# A helical minibinder against a Chloroflexota ester cyclase

The starting design was an 83-residue helical minibinder set against a largely hydrophobic patch on an ester cyclase from Chloroflexota. All structures and binding effects described here were computed, not measured.

Target sequence: MNAHVARTMQALKAWSAQDLESYRTLYHPDAVLYGFAPQPIDVESAMQFYRAFFAAFPDVHFETLDTVAEGDRIAMRYRVTGTHAGEFQGIPATGRAIDVQGITILHFRNGKVAERWQQLDLMSLLQQLGVVPG

Starting binder: SFEEEKEELLEKFEAIYNAAMKLAKNEEIKEFLRKAVKLYKEKKYEEAKEALYELYEKFPGALAIMLMVMLDLIEQAIEVEKR

The predicted pose of the binder on its target:
């Protein structure tokens, strides 16, 4: 197993336990993350996004579906499921289930992630929450 | 077809716009959204993106996911117009 894949899987176990203090150690403090907002964000902002996400979907489940690794780069396809039990992005709790997939690309530098690009299926998410038709 | 793709993109953009308008917490956010949809319909896609980026810069906690979907739809519209 690629050492970066092993490190990433370890960090995802922490994320799945909602342990963001352990999860954030995957990243350099100056890491740049794309796909959380219209502009790139820093690590602290990403952890705040996840705190809000966990509050809204307290039963969230993350599953790795496919992983490709070469050198310092990983591409991972994933699935996120949960129940919308709290306010998220201004949307009051709907009680609806979500089941969405995404892809993330991680670039490592000296054993930690320096850049991340994620693409979650946001249109499906909004449709499943009943915010848009679909 | 190319015309069907344009119609589908507009329908999706308007659906997100309508949802964002319902969730918007103040009139200034709504003004940015109205500007973006107007510019989109006029095919002024770069200007529509700028309006959404300005919205995000002024209100970085507001509607981030919906803004990303709207920006992505604009990028798709740009690509369709190139064909």
């Amino acid at each position: 197993m690629n050492a970066h894949v092993a490190r990433t899987m370890q960090a995802l176990k922490a994320w799945s336990a909602q342990d963001l203090e352990s999860y954030r150690t995957l990243y350099h403090p100056d890491a740049v993350l794309y796909g959380f907002a219209p502009q790139p964000i820093d690590v602290e902002s990403a952890m705040q996004f996840y705190r809000a996400f966990f509050a809204a979907f307290p039963d969230v489940h993350f599953e790795t579906l496919d992983t490709v690794a070469e050198g310092d780069r990983i591409a991972m396809r994933y699935r996120v499921t949960g129940t919308h039990a709290g306010e998220f992005q201004g949307i009051p709790a709907t009680g609806r289930a979500i089941d969405v997939q995404g892809i993330t690309i991680l670039h490592f530098r000296n054993g930690k992630v320096a850049e991340r690009w994620q693409q979650l299926d946001l249109m499906s998410l909004l449709q499943q929450l009943g915010v848009v038709p679909g | 077809s190319f015309e069907e793709e344009k119609e589908e993109l507009l329908e999706k953009f308007e659906a997100i716009y309508n949802a964002a308008m319902k969730l918007a917490k103040n009139e200034e956010i709504k003004e940015f959204l109205r500007k973006a949809v107007k510019l989109y319909k006029e095919k002024k896609y770069e200007e529509a993106k700028e309006a959404l980026y300005e919205l995000y810069e002024k209100f970085p906690g507001a509607l981030a996911i919906m803004l990303m979907v709207m920006l992505d739809l604009i990028e798709q519209a740009i690509e369709v117009e190139k064909r």

Binder helix 4 ran through the middle of the site, between the target's Gly35–Gln39 loop, its Phe88–Pro92 loop and its helix bearing Leu122, Met123 and Leu126. Binder helix 3 covered target Ala37–Gln39, while helix 1 reached target Ile91, Met123, Val131 and Val132. Every edit below was made to the binder, starting from the best version so far, called the working design.

## Helix 4 and the flanking helices

Round 1 made p.Met66Phe in helix 4, where methionine had rested on target Leu126 and Val131. In this binder, the edit was predicted to boost binding, and it entered the working design. Phenylalanine kept those partners and added target Ile91, probably because its broad ring better spanned the hydrophobic surface between them.

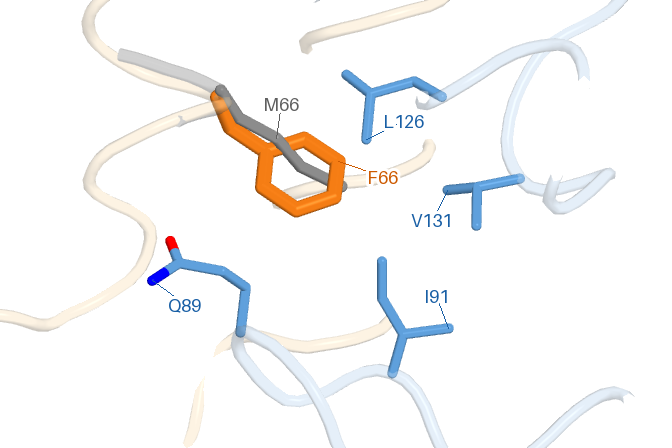
The p.Met66Phe edit beside target Gln89, Ile91, Leu126 and Val131, with the old side chain gray, the new one orange and target residues blue. Here and below, any dashes link polar atoms that lie close in one sampled model; the discussion ignores those that don't recur across predictions.

Round 2 tried p.Tyr56Trp in helix 3, where tyrosine lay over target Ala37, Pro38 and Gln39. Predicted affinity after the edit was essentially unchanged, so tyrosine stayed. Tryptophan covered the same residues, suggesting that a larger ring had little more to reach.

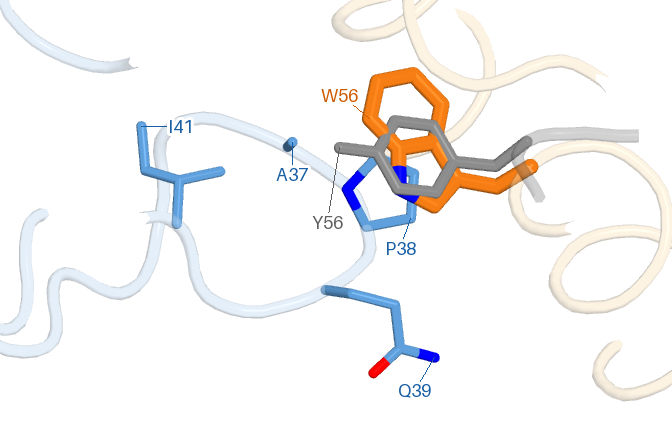
The p.Tyr56Trp edit with target Ala37, Pro38, Gln39 and Ile41.

Round 3 combined p.Ala15Tyr, p.Tyr56Trp, p.Ile65Leu and p.Leu71Met. The old residues had met, respectively, target Val132; Ala37–Gln39; Gln89, Leu122 and Leu126; and Pro38. The set underperformed the working design in prediction and was dropped. Binder Tyr15 touched target Pro133 instead of Val132, and binder Leu65 exchanged target Leu126 for Phe88. A new hydrogen bond from binder Glu57 to target Gln39 evidently did not compensate, though no single edit could be blamed.

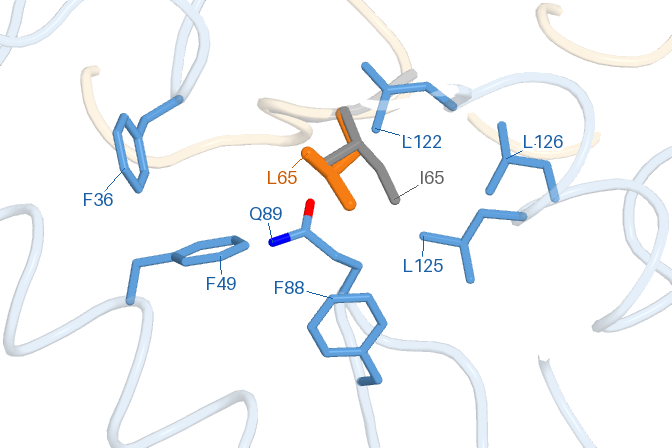
The p.Ile65Leu edit among target Phe36, Phe49, Phe88, Gln89, Leu122, Leu125 and Leu126.

Round 4 tested p.Ile65Val. Isoleucine had nestled against target Gln89, Leu122 and Leu126, with a backbone hydrogen bond to Gln89. The variant's modelled hold was neither firmer nor looser, and isoleucine remained. Valine preserved these interactions and also met target Phe88, so a slightly shorter branched side chain seemed sufficient.

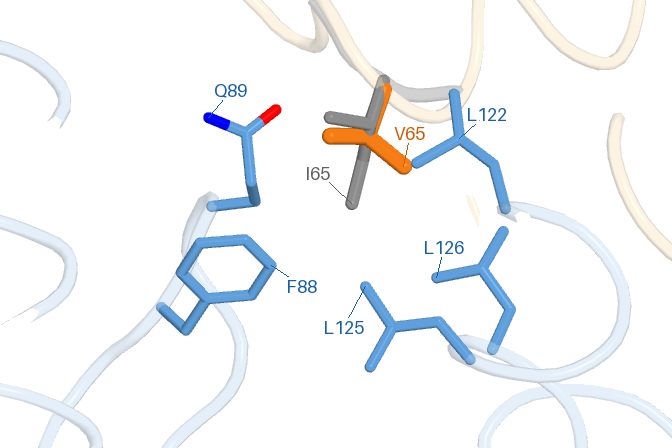
The p.Ile65Val edit near target Phe88, Gln89, Leu122 and Leu126.

Round 5 brought together p.Ala19Pro, p.Leu67Ala, p.Leu71Pro and p.Leu73Phe. Binder Ala19 had grazed target Val131 and Val132, Leu67 and Leu71 had rested on target Pro38, and Leu73 on target Met123. Computed affinity was far lower, and the variant was discarded. Binder Pro19 met target Val131, but Ala67 only brushed target Pro38, and positions 71 and 73 lost stable contact. Prolines inside helices remove backbone hydrogen bonds, which may have compounded the lost packing.

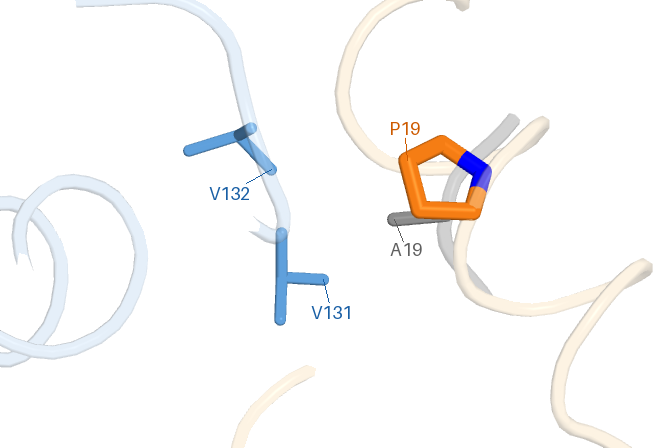
The p.Ala19Pro edit beside target Val131 and Val132.

## The start of helix 4 and the face of helix 1

Round 6 made p.Ile16Val, p.Leu63Gly, p.Ala64Pro and p.Met68Ile. Binder Ile16 had touched target Met123 and Val132, and Met68 had spanned target Gly35–Pro38 and Leu122. Binder Leu63, in a loop, had skimmed target Gln89, to which Ala64 made a backbone hydrogen bond. Together the edits were predicted to strengthen binding, and all were carried forward.

Binder Pro64 traded that hydrogen bond for packing against target Ala37 and Gln89. Binder Ile68 gave up only target Gly35, and Val16 kept only target Met123. A flexible glycine followed by proline, which suits the start of a helix, may have seated helix 4 better, but no edit was isolated.

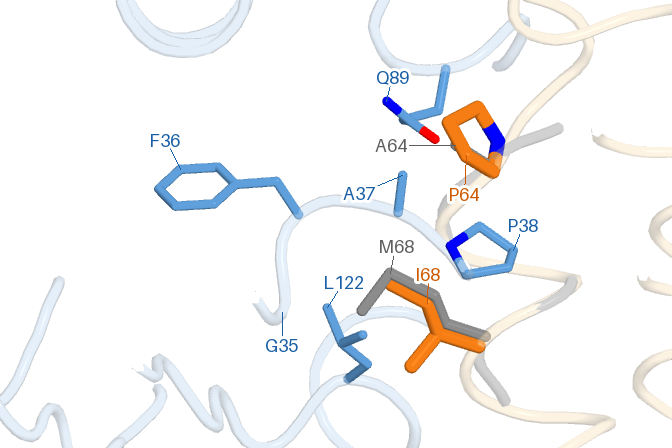
The p.Met68Ile and p.Ala64Pro edits with target Gly35–Pro38, Gln89 and Leu122.

Round 7 tried p.Val16Phe, where valine touched target Met123. Predicted affinity after the edit was reduced, and valine stayed. The ring additionally reached target Leu126 and Val132, so the contacts did not explain the decline; crowding was one possibility.

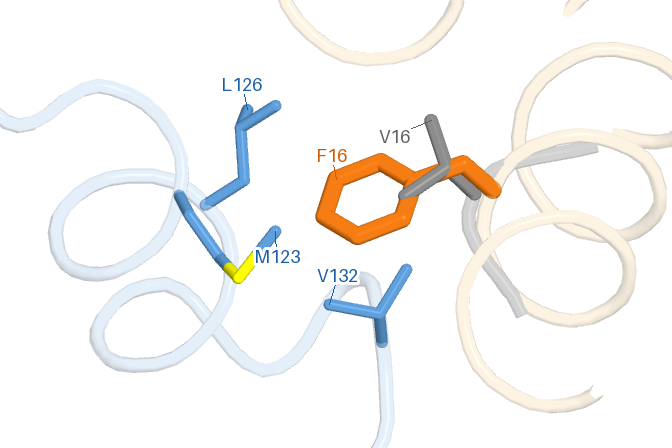
The p.Val16Phe edit with target Met123, Leu126 and Val132.

## Around the target's Pro38 and Gln89 loops

Round 8 combined p.Tyr53His, p.Tyr56Phe, p.Pro64Ile and p.Ile68Phe. Both tyrosines had covered target Pro38 and Gln39, with Tyr56 also on Ala37. The proline had met target Ala37 and Gln89, and the isoleucine target Phe36–Pro38 and Leu122. The set fell far short of the working design in prediction and was rejected. Binder His53 and the Ile64 backbone formed hydrogen bonds to target Gln39 and Gln89, respectively, while binder Phe68 left target Phe36 for Gly35. Poorer fit along this loop may have outweighed the new bonds.

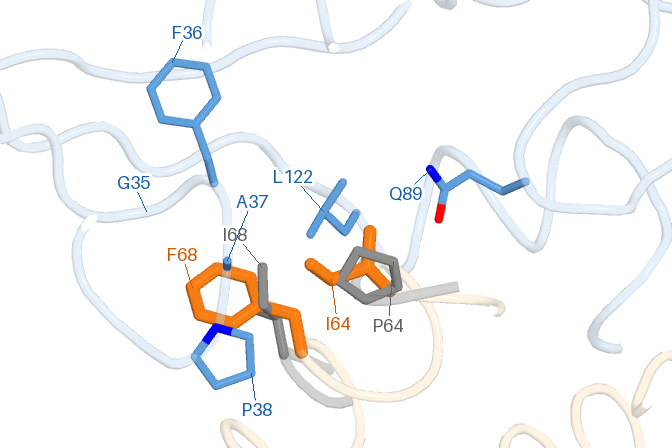
The p.Ile68Phe and p.Pro64Ile edits with target Gly35–Pro38, Gln89 and Leu122.

Round 9 made p.Lys12Glu, p.Ala19Val, p.Gly63Ser and p.Ile68Phe. The old residues had touched, in order, target Met123; Val131; Gln89, lightly; and Phe36–Pro38 with Leu122. The modelled hold was much looser, so none was kept. Binder Phe68 reached only target Gly35 and Ala37, Ser63 lost steady contact, and the Ile65 backbone lost its hydrogen bond to target Gln89. This suggested that helix 4 had shifted, perhaps to accommodate the ring.

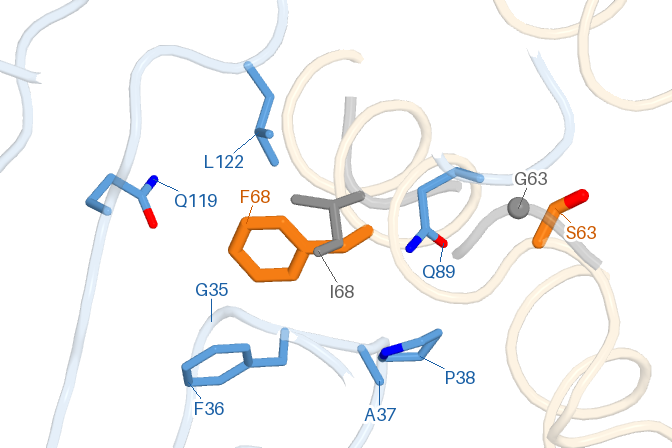
The p.Ile68Phe and p.Gly63Ser edits with target Gly35–Pro38, Gln89, Gln119 and Leu122.

Round 10 introduced p.Leu23Glu, p.Tyr53Lys, p.Gly63Arg and p.Leu73Tyr. These positions had met, in order, target Gly90 and Ile91; Pro38 and Gln39; Gln89, faintly; and Met123. Computed affinity was far lower, and the variant was set aside. Binder Arg63 leaned on target Gln89, but Glu23 and Lys53 only grazed the target, and binder Ile68 lost target Pro38. Charged side chains were probably poor substitutes on these largely nonpolar surfaces.

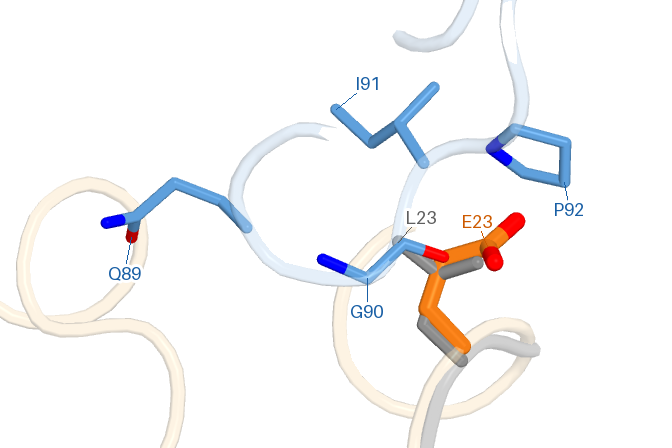
The p.Leu23Glu edit beside target Gln89, Gly90, Ile91 and Pro92.

Round 11 made p.Leu23Phe, p.Phe66Ile, p.Ile68Glu and p.Leu71Phe. Their predecessors had contacted target Gly90 and Ile91; Ile91 and Leu126; Phe36–Pro38 and Leu122; and Pro38. In this binder, the edits were predicted to reduce binding sharply and were dropped. Binder Phe23 spread onto target Pro92 and Val131, but Ile66 lost target Ile91, and Glu68 lost target Phe36 and Pro38. A carboxylate amid hydrophobic residues was a plausible cost.

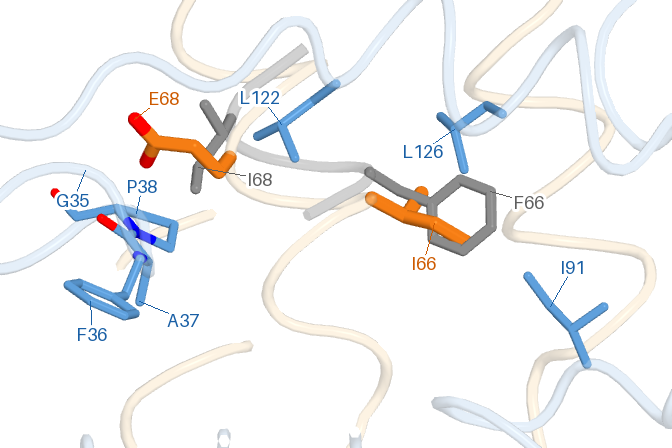
The p.Ile68Glu and p.Phe66Ile edits with target Gly35–Pro38, Ile91, Leu122 and Leu126.

## Aliphatic positions along helix 4

Round 12 combined p.Ala15Ile, p.Tyr56Phe, p.Ile65Val and p.Ile68Val. The originals had met target Val132 and Pro133, lightly; Ala37–Gln39; Gln89 and Leu122; and Phe36–Pro38 with Leu122. Predicted affinity afterwards was greatly reduced, and the working design stood. Binder Ile15 pressed more fully on target Val132 and Pro133, while binder Ala19 lost target Val131 and Val68 lost target Phe36. Such modest changes did not readily explain so large a drop.

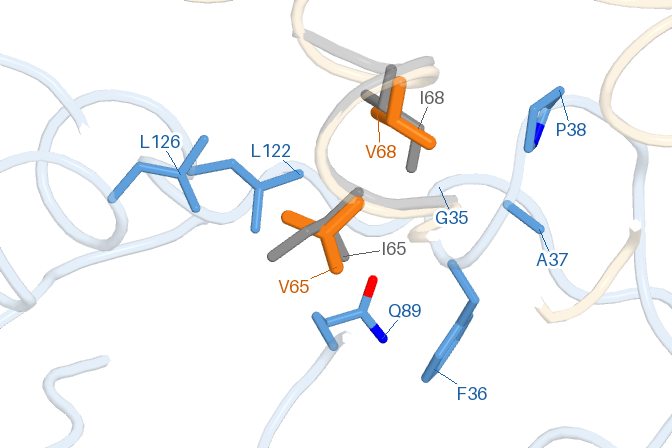
The p.Ile65Val and p.Ile68Val edits with target Gly35–Pro38, Gln89, Leu122 and Leu126.

Round 13 isolated p.Ile68Val, where isoleucine touched target Phe36–Pro38 and Leu122. It roughly matched the working design in prediction and was not adopted. Valine again lost target Phe36, implying that this loss alone had not caused the previous round's drop.

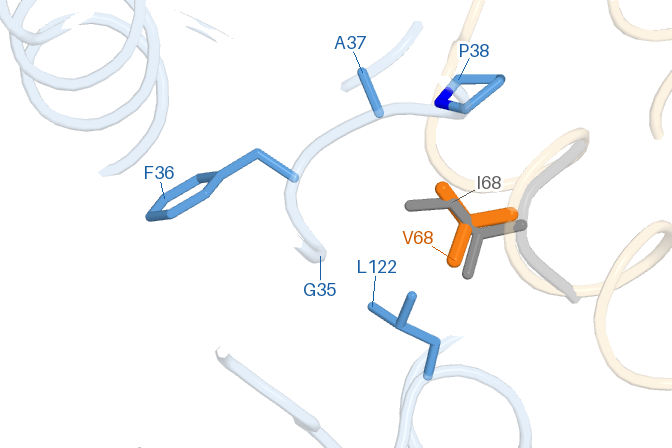
The p.Ile68Val edit with target Gly35–Pro38 and Leu122.

Round 14 tested p.Ile65Leu, where isoleucine met target Gln89 and Leu122. The modelled hold was about as firm as before, so isoleucine stayed. Leucine added target Phe49 and Phe88 and retained the backbone bond to Gln89. The pocket appeared to accept several aliphatic shapes without rewarding extra reach.

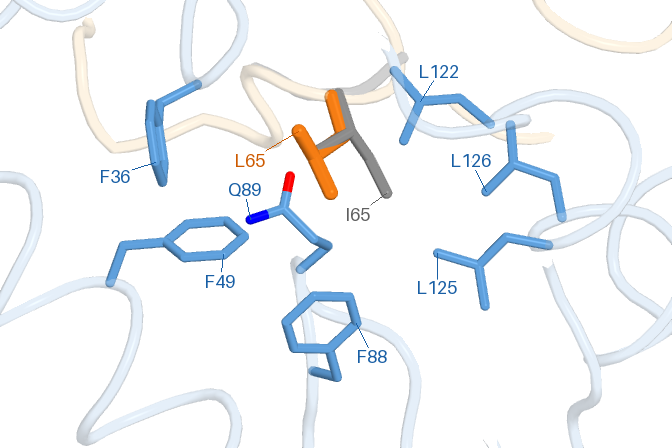
The p.Ile65Leu edit near target Phe49, Phe88, Gln89 and Leu122.

## Contacts with target Met123 and Ile91

Round 15 tried p.Leu73Tyr, where leucine rested on target Met123. Computed affinity was similar, and leucine remained. Tyrosine only brushed that methionine, and binder Val69 lost contact with it, suggesting some tolerance at this edge.

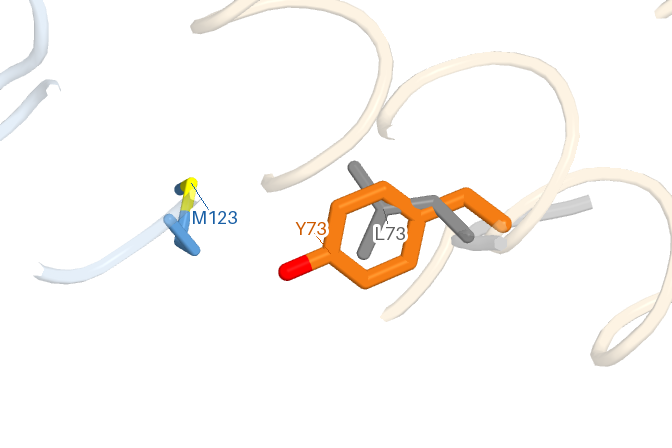
The p.Leu73Tyr edit beside target Met123.

Round 16 made p.Leu23Asn, where leucine covered target Gly90 and Ile91. The edit was predicted to weaken binding and was not kept. Asparagine retained target Gly90 but lost Ile91, probably because a short polar amide could not replace leucine's hydrophobic packing.

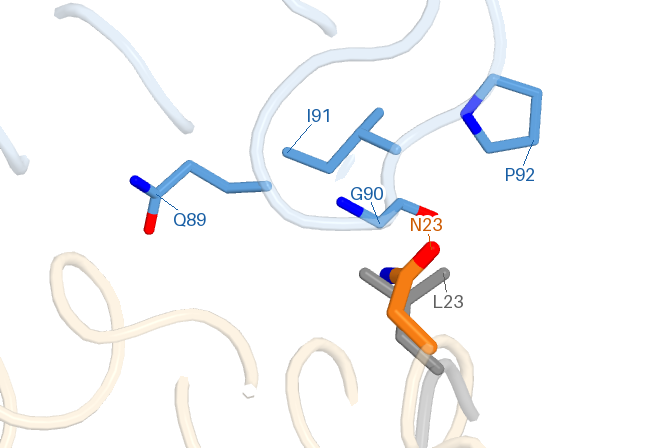
The p.Leu23Asn edit beside target Gln89, Gly90, Ile91 and Pro92.

Round 17 combined p.Leu67Phe, p.Ile68Glu, p.Val69Met and p.Leu73Ala. The old residues had touched target Pro38; Phe36–Pro38 and Leu122; Leu122 and Met123; and Met123. Predicted affinity after these edits was much reduced, and they were discarded. Binder Met69 gained target Leu126, but Glu68 kept only target Ala37, and binder Ala73 and Val16 lost target Met123. Charge at position 68 was again a suspect, though never tested alone.

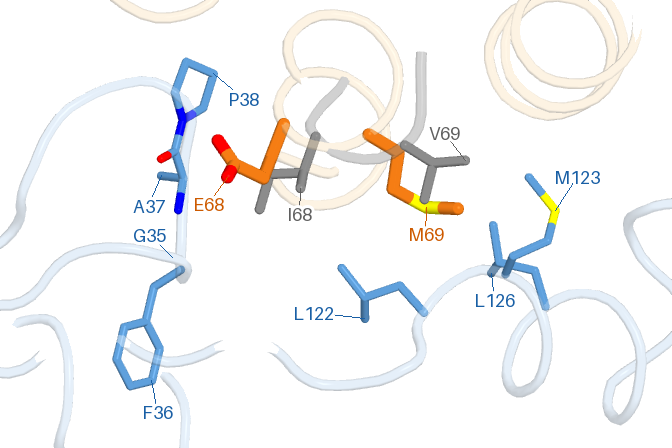
The p.Ile68Glu and p.Val69Met edits with target Gly35–Pro38, Leu122, Met123 and Leu126.

## The whole interface

The best design was the one from round 6, carrying p.Ile16Val, p.Leu63Gly, p.Ala64Pro, p.Met66Phe and p.Met68Ile. It was predicted to bind better than the start, with a confidently modelled interface.

Final binder: SFEEEKEELLEKFEAVYNAAMKLAKNEEIKEFLRKAVKLYKEKKYEEAKEALYELYEKFPGAGPIFLIVMLDLIEQAIEVEKR

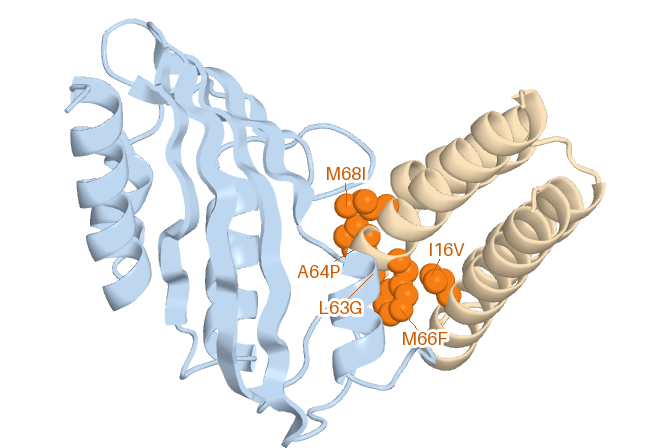
The final complex, with the target pale blue, the binder pale orange and side chains that differ from the start as orange spheres.

The predictions favored a hydrophobic helix 4 at the center of the site. At binder position 66 they preferred phenylalanine, bridging target Ile91 and Leu126. Position 65 accepted isoleucine, valine or leucine, with its backbone bonded to target Gln89, and position 68 accepted isoleucine or valine between target Pro38 and Leu122. Gly63 and Pro64 belonged to a favored set, although their separate contributions remained unknown.

On the flanks, the predictions favored binder Leu23 against target Ile91 and valine over phenylalanine at position 16. Tyrosine or tryptophan served at position 56, with binder Tyr53, Leu67 and Leu71 completing the cover over target Pro38. They argued against asparagine at position 23 and, less certainly because these edits came in groups, against glutamate or phenylalanine at 68, charges at 23 and 53, and mid-helix prolines. Extra contacts or hydrogen bonds alone did not reliably improve predicted binding.